Interviewer: What is the target?

Designer: A DUF5043 domain-containing protein from an uncultured Alistipes species, or possibly one domain of it. The binder is a nanobody, whose variable loops are CDR1, CDR2 and CDR3. All structures and binding effects here are computed, and none is measured.

Interviewer: The target sequence is NRNVEPQPHTDMKRLVILCGLLLAVAGYGQTPDPVTNYYAKDGTVSATDGTVYCIDGADSPTITICNAENRYTAADASSSLYYKDGRRLETLEEYGRVDGAVADQEAFTRIFRDMFTDEQIVALRNLRLPLAVGCAVNPEDGVQLEVSFVIGNYPELTSLSPDFYRTLEKRLKEEVRWNVNDFAKQLKYMFGLTVLNFRKLPLTSELHQIKPGLGRNDRNLNQGEDVGSFH

The starting nanobody is QVQLQESGGGLVQAGGSLRLSCAASGRTISKYAVGWYRQAPGKERELVATIRRFGITRYADSVRGRFTIARDNAKNTVYLQMNSLNPEDTAVYYCNAVRFDIATFISEEYWGQGTQVTVSS

Computed backbone of the complex, before any changes:
């Protein structure tokens, strides 16, 4: 298997080309209908239940949407990991020993299939790196303590309200568990990153044709990068 | 690279006030969380206050109501206003700036060299 590294700045040419193609199509004498961008500038936005999200990277190819209460996965938080006794992990070797994966991939993919319509999923399949989920995981029980979103700066994702991401956050924290290795269980918490490959996410209309085990999209970033959707 | 320089420490009588400054150079710290930590002799370093982007602040219980953290992005500086000081606030105070990119797991963490605060009874 080949691993594909995340490259936050490497797709400026492709972003420009995609924006140029969109403008070229729209530019033949028409302006496309206005589309709300809830994340048009850095700052905060609120869901209707009062949850506040910090928005970072609004004029960049990717935007981070992060619950303001998140301590470990916020863009401006400390990224250090600690043993349960309080010592900090110091070396790349120590960080490389941390390993884990989502325990039930079908439960994970079901969340996303429920949250997006088939039409939305098809549209997202044509985009580069549209959505990733970063999390902090409690190694004792595999619970996601915090969830943050990294979205591509595309209308298909920026038009989704804070309530959409709030619902997604709640489901991910409630329904997803991680299996972690013995080393990770020595830590207070660990990080996970899942990059969504919408080409492998089955549509609701396709469910009658799907065999078990299809469509896994997992990535363990605590050992560096392994992005299944890009290999 | 970010370099942090603390200033404003010194000797003060109980009940007095001091204002610490954490001046950053090399890069703007407007996108960083900035914190003040303190370490008294024989004790572990402890969080005093942090200020995140967009004005989100957090304080240790021992200083809540007495200390205020503030950010001046135009001066690339973070301040800690310390009021109603008592001898238990005596420590070396360190400034810290952090940023974490969850998409790449790249982190940046910078520390200043510290400034002594001594509160006499």
């Amino acid at each position: 298997n080949r691993n594909v590294e995340p490259q936050p700045h490497t797709d400026m040419k492709r972003l420009v080309i995609l924006c140029g193609l969109l403008l070229a199509v729209a530019g033949y004498g028409q302006t496309p209908d206005p589309v709300t961008n809830y994340y048009a500038k850095d700052g905060t936005v609120s869901a209707t239940d009062g949850t506040v999200y910090c928005i970072d990277g609004a004029d960049s190819p990717t935007i981070t949407i992060c619950n303001a209460e998140n301590r470990y996965t916020a863009a401006d938080a400390s990224s250090s990991l600690y043993y349960k006794d309080g010592r900090r992990l110091e070396t790349l070797e120590e960080y490389g020993r941390v390993d884990g994966a989502v325990a039930d991939q079908e439960a994970f993919t079901r969340i996303f299939r429920d949250m997006f319509t088939d039409e939305q999923i098809v549209a997202l399949r044509n985009l580069r790196l549209p959505l990733a989920v970063g999390c902090a995981v409690n190694p004792e029980d595999g619970v996601q303590l915090e969830v943050s979103f990294v979205i591509g700066n595309y209308p298909e994702l920026t038009s989704l309200s804070p309530d959409f991401y709030r619902t997604l956050e709640k489901r991910l924290k409630e329904e997803v568990r991680w299996n972690v290795n013995d080393f990770a269980k020595q830590l207070k918490y660990m990080f996970g990153l899942t990059v969504l490959n919408f080409r492998k996410l089955p549509l609701t209309s396709e469910l009658h044709q799907i065999k078990p085990g299809l469509g896994r999209n997992d990535r363990n970033l605590n050992q560096g990068e392994d992005v299944g959707s890009f290999h | 690279q970010v370099q942090l320089q603390e200033s404003g420490g010194g000797l003060v009588q109980a009940g007095g006030s001091l204002r610490l400054s954490c001046a950053a150079s090399g890069r703007t710290i407007s996108k960083y969380a900035v914190g003040w930590y303190r370490q008294a002799p024989g004790k572990e370093r402890e969080l005093v206050a942090t200020i995140r982007r967009f004005g989100i602040t957090r304080y240790a219980d021992s200083v809540r109501g007495r200390f205020t953290i503030a950010r001046d992005n135009a001066k690339n500086t973070v301040y800690l206003q310390m009021n109603s000081l008592n001898p238990e606030d005596t420590a070396v105070y360190y400034c810290n700036a952090v940023r974490f990119d969850i998409a790449t797991f790249i982190s940046e963490e910078y520390w200043g060299q510290g400034t002594q605060v001594t509160v006499s009874s």

Numbering runs sequentially along each chain, not by an antibody scheme. What is the site like?

Designer: It combines several target strands with neighboring loops, notably the stretch from Ala68 to Ser80. The starting nanobody has no reliably predicted placement on the target.

Interviewer: What happens with Phe100 to Tyr, in the binder's CDR3?

Designer: That is predicted to be deleterious. Tyrosine adds a polar hydroxyl to the ring, but neither version docks convincingly, so no contact explains the loss. The starting design remains the running best.

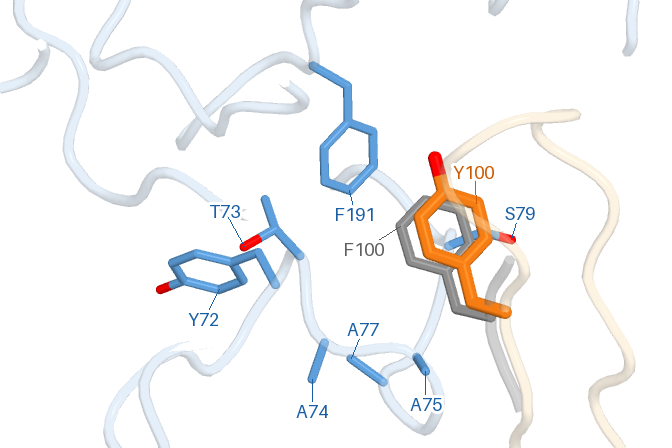
Phe100 to Tyr near target Ala75, Ser79 and Phe191, with the old side chain gray, the new one orange and target residues blue. Dashes in these pictures mark polar contacts in a single prediction; a bond that most other predictions lack is treated as absent in the text.

Interviewer: And Tyr32 to Glu, in CDR1?

Designer: This mutant is also predicted to be deleterious, and is dropped. An aromatic ring gives way to a negative charge, but with the pose uncertain before and after, the cause is unclear.

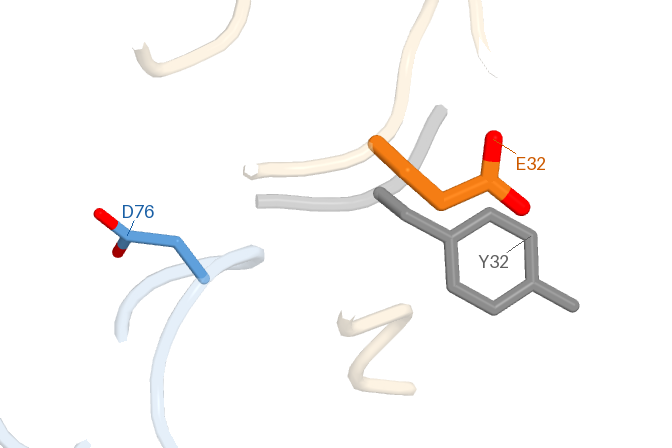
Tyr32 to Glu, shown with target Asp76.

Interviewer: How about Phe105 to Met, in CDR3?

Designer: It is predicted to be beneficial, and becomes the running best. There is now a credible pose, in which Met105 rests against the target's Phe230. Methionine is hydrophobic but more flexible than phenylalanine, so it may fit more easily, though there is no dependable earlier pose for comparison.

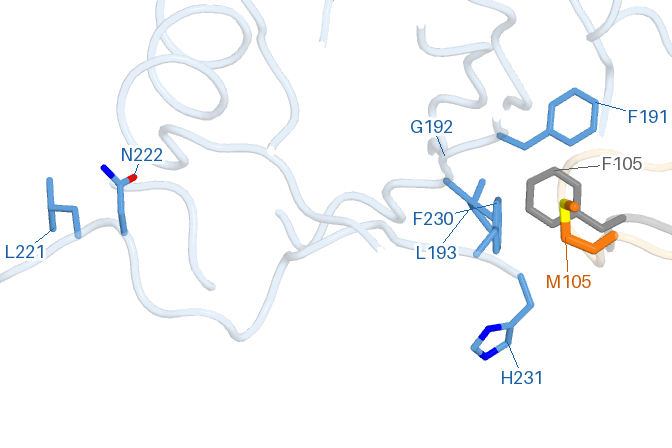
Phe105 to Met among target Phe191, Leu193 and Phe230.

Interviewer: Suppose Arg52 to His and Ile56 to Met in CDR2 come together with Phe100 to Ile.

Designer: The combination is predicted to be strongly deleterious. In the running best, Arg52 forms a salt bridge with target Asp76 and hydrogen bonds to the backbone of target Ala68 and Asn70. Ile56 leans on that same alanine, while Phe100 contacts target Ser79 and makes a backbone hydrogen bond with target Ala75. The mutant has no reliable pose. Shorter, mostly uncharged histidine is a poor substitute for arginine, but the blame cannot be apportioned.

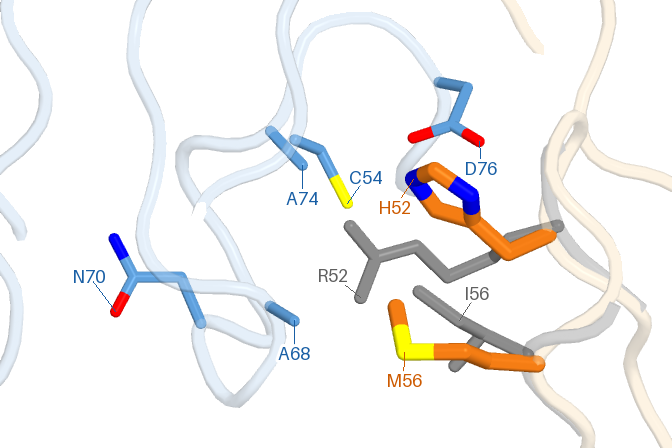
Arg52 to His and Ile56 to Met, overlaid on the earlier pose with target Ala68, Asn70 and Asp76.

Interviewer: What does Ser107 to Leu do in CDR3?

Designer: On this background it is predicted to be highly deleterious. Ser107 hydrogen bonds to the target's Ser79, which a leucine side chain cannot do, and the docking becomes uncertain. The lost bond or the added bulk may be responsible in this setting. The running best is unchanged.

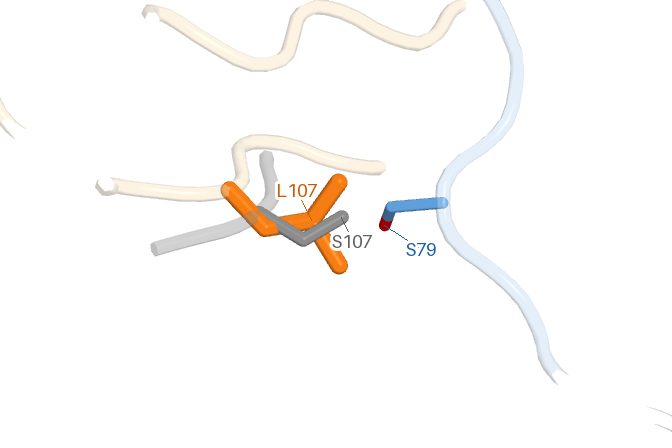
Ser107 to Leu, overlaid on the earlier pose beside target Ser79.

Interviewer: Take Tyr32 to Gln, with Arg99 to Val and Ala103 to Gly in CDR3.

Designer: Together they are predicted to be severely deleterious. Beforehand, Tyr32 only grazes target Asp76, Arg99 forms a salt bridge with target Asp56, and Ala103 sits against target Val150. The mutant gives up a charge and a small hydrophobic contact, and no clear pose survives. Any of the mutations could contribute.

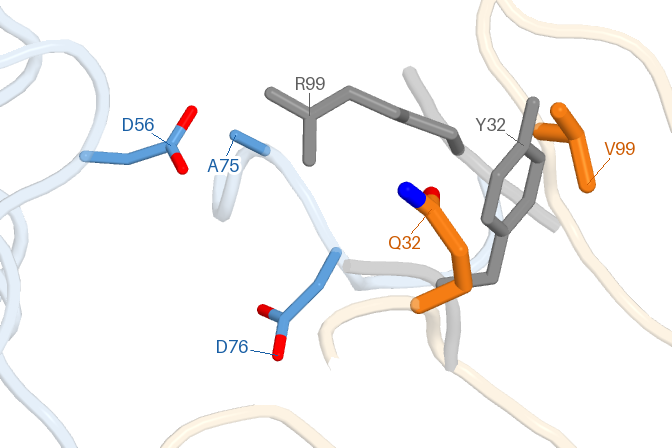
Arg99 to Val and Tyr32 to Gln, overlaid on the earlier pose with target Asp56, Ala75 and Asp76.

Interviewer: What about Arg52 to Leu, Arg53 to Tyr in CDR2, and Arg99 to Asn?

Designer: That set is predicted to be strongly deleterious too. Arg53 ordinarily pairs with the target's Asp42 and Asp56, complementing the salt bridges of Arg52 and Arg99. Removing all that positive charge from an acidic surface plausibly explains why the mutant cannot be placed with confidence, though it does not tell us which arginine matters most.

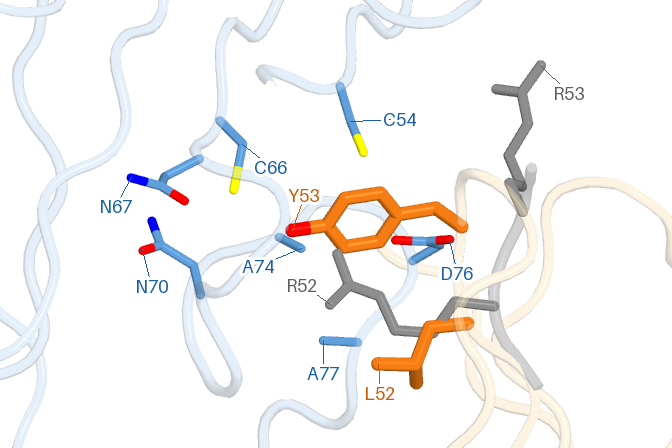
Arg53 to Tyr and Arg52 to Leu, overlaid on the earlier pose with target Cys54, Asn70 and Asp76.

Interviewer: And Arg58 to Asn, in CDR2?

Designer: The mutation is predicted to be deleterious. Arg58 lies against the target's Arg71, so one might expect relief from removing a like charge, yet the pose becomes unreliable. Perhaps the long side chain's packing outweighs the repulsion. Arg58 stays.

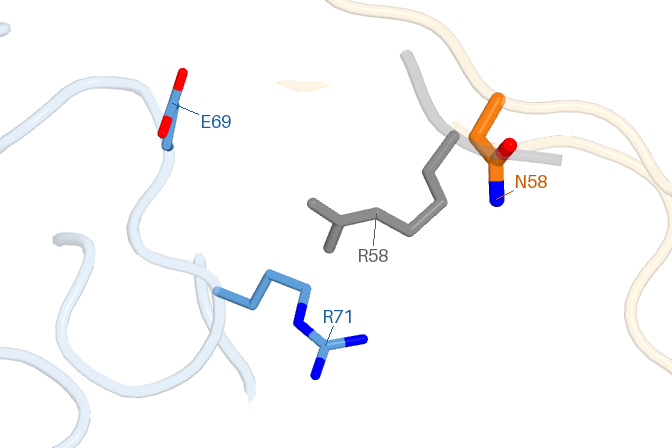
Arg58 to Asn, shown with target Glu69 and Arg71.

Interviewer: How does Phe54 to His fare, in the same loop?

Designer: It is predicted to be very deleterious. The binder's Phe54 covers target Asp42, Gly43, Thr44 and Cys54, and with histidine there is no trustworthy pose. A glycine leaves the strand exposed for a broad, flat ring, and I infer that the smaller, more polar histidine covers it poorly.

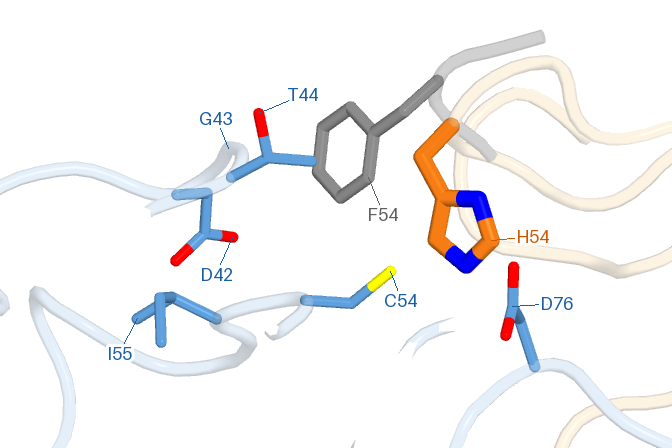
Phe54 to His, overlaid on the earlier pose with target Asp42, Gly43, Thr44 and Cys54.

Interviewer: What about Arg99 to Ser?

Designer: Serine there is predicted to be deleterious. It has neither the charge nor the length to reproduce the salt bridge with target Asp56, and the docking loses definition. With only this position changed, we have direct evidence that Arg99 contributes in the model.

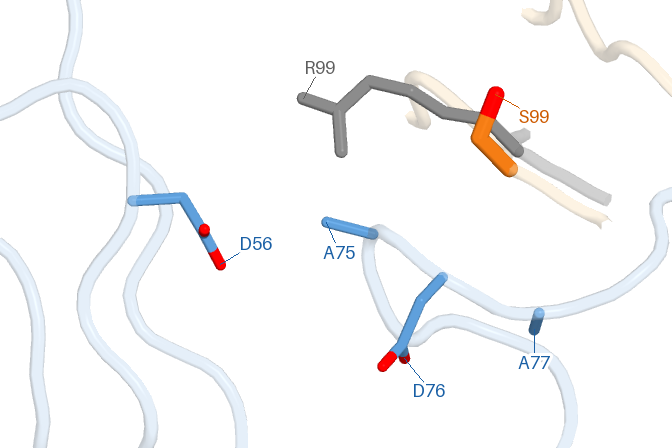
Arg99 to Ser near target Asp56, Ala75 and Asp76.

Interviewer: And Arg53 to Val?

Designer: This one is predicted to be sharply deleterious. Arg53 rests against target Asp42, bridges to it and to target Asp56, and hydrogen bonds through its backbone to target Asp76. Valine leaves no dependable pose, probably because a short hydrocarbon side chain offers those acids no partner.

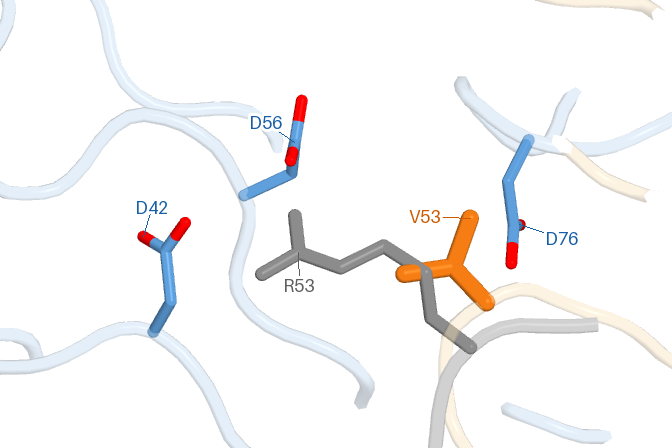
Arg53 to Val, overlaid on the earlier pose with target Asp42, Asp56 and Asp76.

Interviewer: What comes of Phe100 to Leu?

Designer: It is predicted to be neutral. The backbone hydrogen bond with target Ala75 persists, while the side chain trades target Ser79 for Ala77. As the pose shifts, the binder's Ile102 gains contact with target Ala74, Ser148 and Val150, and Arg53 loses its packing against target Asp42. Gains and losses may cancel. The ring seems dispensable here, but the running best keeps Phe100.

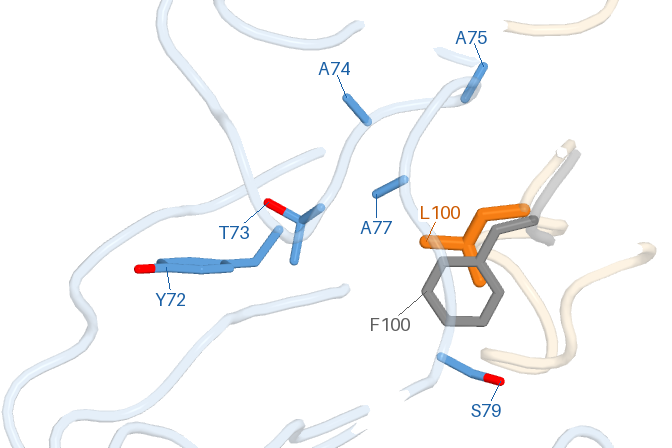
Phe100 to Leu, with the old binder laid onto the new pose near target Ala75, Ala77 and Ser79.

Interviewer: How about Arg99 to Thr?

Designer: Like serine, threonine is predicted to be deleterious, and the placement is again uncertain. Its extra methyl group supplies no charge for target Asp56, so the missing salt bridge is the likely common cause.

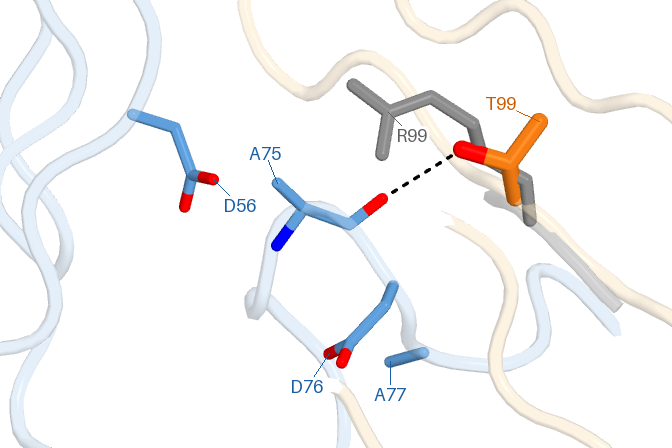
Arg99 to Thr, shown with target Asp56, Ala75 and Asp76.

Interviewer: And Arg52 to Phe?

Designer: That is predicted to be heavily deleterious, with no convincing pose. Phenylalanine has bulk, but it can neither pair with target Asp76 nor donate hydrogen bonds to the backbone of target Ala68 and Asn70. Size alone appears insufficient.

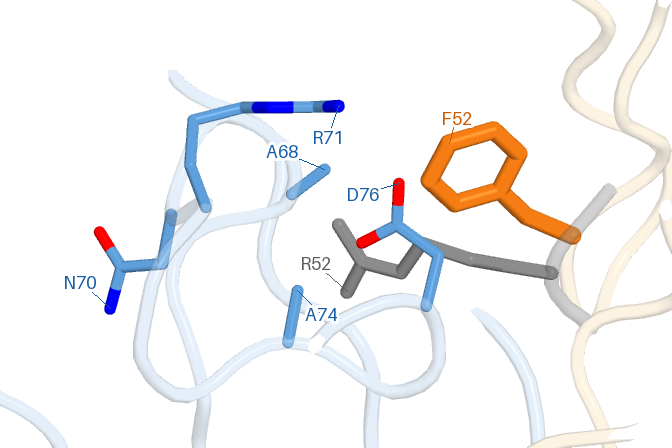
Arg52 to Phe among target Ala68, Asn70 and Asp76.

Interviewer: Consider Val98 to Ala, Ala103 to Leu and Ser107 to Leu, all in CDR3.

Designer: This mutant is predicted to be strongly beneficial, and becomes the running best. Val98 brushes target Asp76, Ala77 and Ser78, and the smaller alanine brushes only the first two. Leu103 keeps the contact with target Val150 using a larger hydrophobic side chain. Leu107 packs against target Ser79 in place of the hydrogen bond.

The pose also shifts. The binder's Arg58 gains a hydrogen bond to the backbone of target Glu69, Ile102 reaches target Val150, and Met105 meets target Leu193. Since Ser107 to Leu is predicted to be highly deleterious alone, its effect seems to depend on its neighbors. Perhaps the loop resettles and makes room, but no single mutation can take the credit.

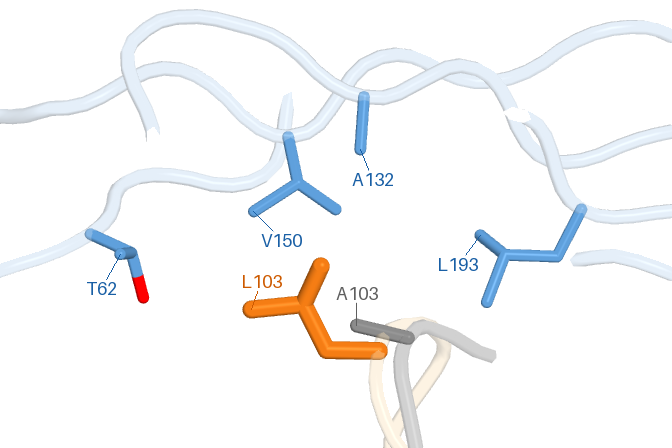
Ala103 to Leu near target Thr62, Ala132, Val150 and Leu193.

Interviewer: What does Ala33 to Gly do, in CDR1?

Designer: It is predicted to be beneficial, and is carried into the running best. Ala33 presses against target Asp76, whereas Gly33 forms a backbone-to-backbone hydrogen bond with it. Removing the methyl group probably lets the main chains approach more closely.

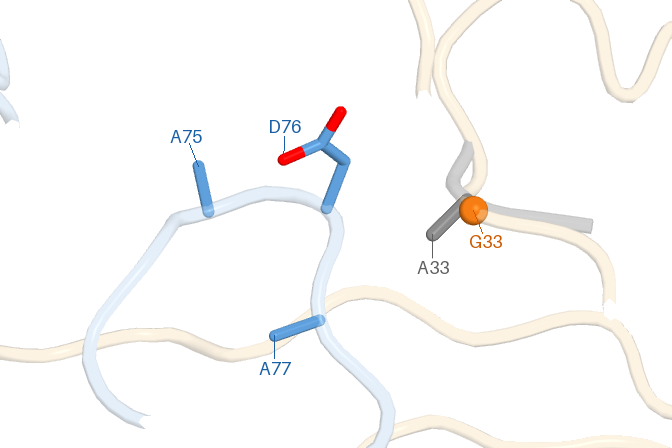
Ala33 to Gly beside target Ala75, Asp76 and Ala77.

Interviewer: And Arg52 to Leu on that background?

Designer: It is predicted to be strongly deleterious, and is not kept. Arg52 here bridges to target Asp76 and hydrogen bonds to the backbone of target Asn70. Leucine's side chain can do neither, and the pose becomes unreliable. As with phenylalanine, hydrophobic bulk seems unable to replace those polar interactions.

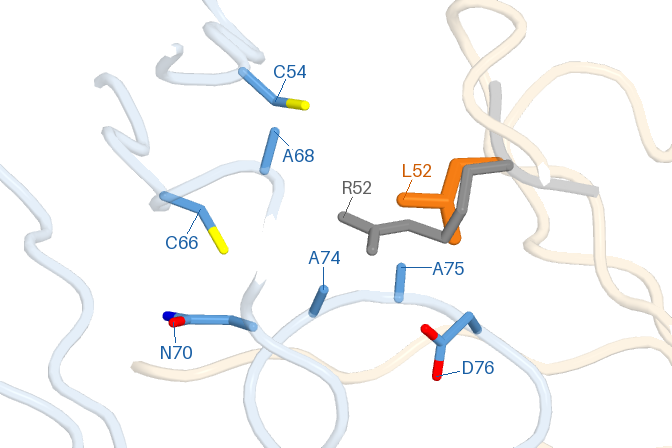
Arg52 to Leu, shown with target Ala68, Asn70 and Asp76.

Interviewer: Which design is best overall?

Designer: The one carrying Ala33 to Gly, Val98 to Ala, Ala103 to Leu, Phe105 to Met and Ser107 to Leu. It is predicted to be far better than the start, with a confidently modelled interface.

Its sequence is QVQLQESGGGLVQAGGSLRLSCAASGRTISKYGVGWYRQAPGKERELVATIRRFGITRYADSVRGRFTIARDNAKNTVYLQMNSLNPEDTAVYYCNAARFDILTMILEEYWGQGTQVTVSS

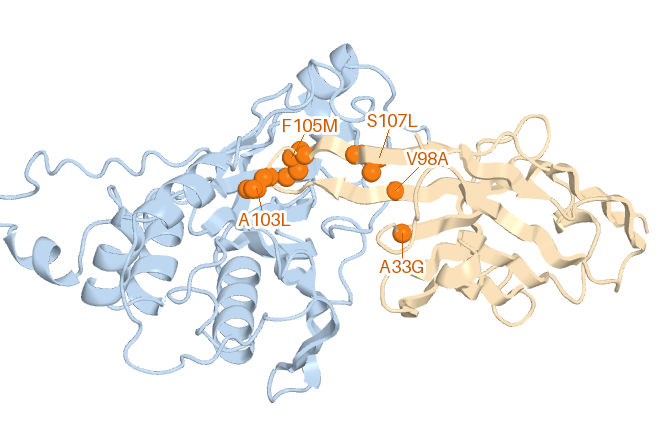
The whole final complex, with the target pale blue, the binder pale orange and side chains that differ from the start as orange spheres.

Interviewer: So what does this target want from a binder?

Designer: The predictions favor arginines at binder positions 52, 53 and 99, facing the target's Asp76, Asp42 and Asp56. They also favor Arg58, which in the final model pairs with target Glu69, Phe54 over the strand around target Gly43, and Gly33 for a close backbone approach to target Asp76. Binder Glu109 pairs with target Arg88, though that position is untested.

In CDR3 they favor hydrophobic side chains: Ile102 and Leu103 against target Val150, Met105 against target Phe191 and Leu193, and phenylalanine or perhaps leucine at binder position 100. Leu107, lying along target Ser78 and Ser79, is favored only in company with Ala98 and Leu103. The predictions argue against introducing that leucine alone, putting histidine in place of Phe54, or trading the interface arginines for uncharged residues.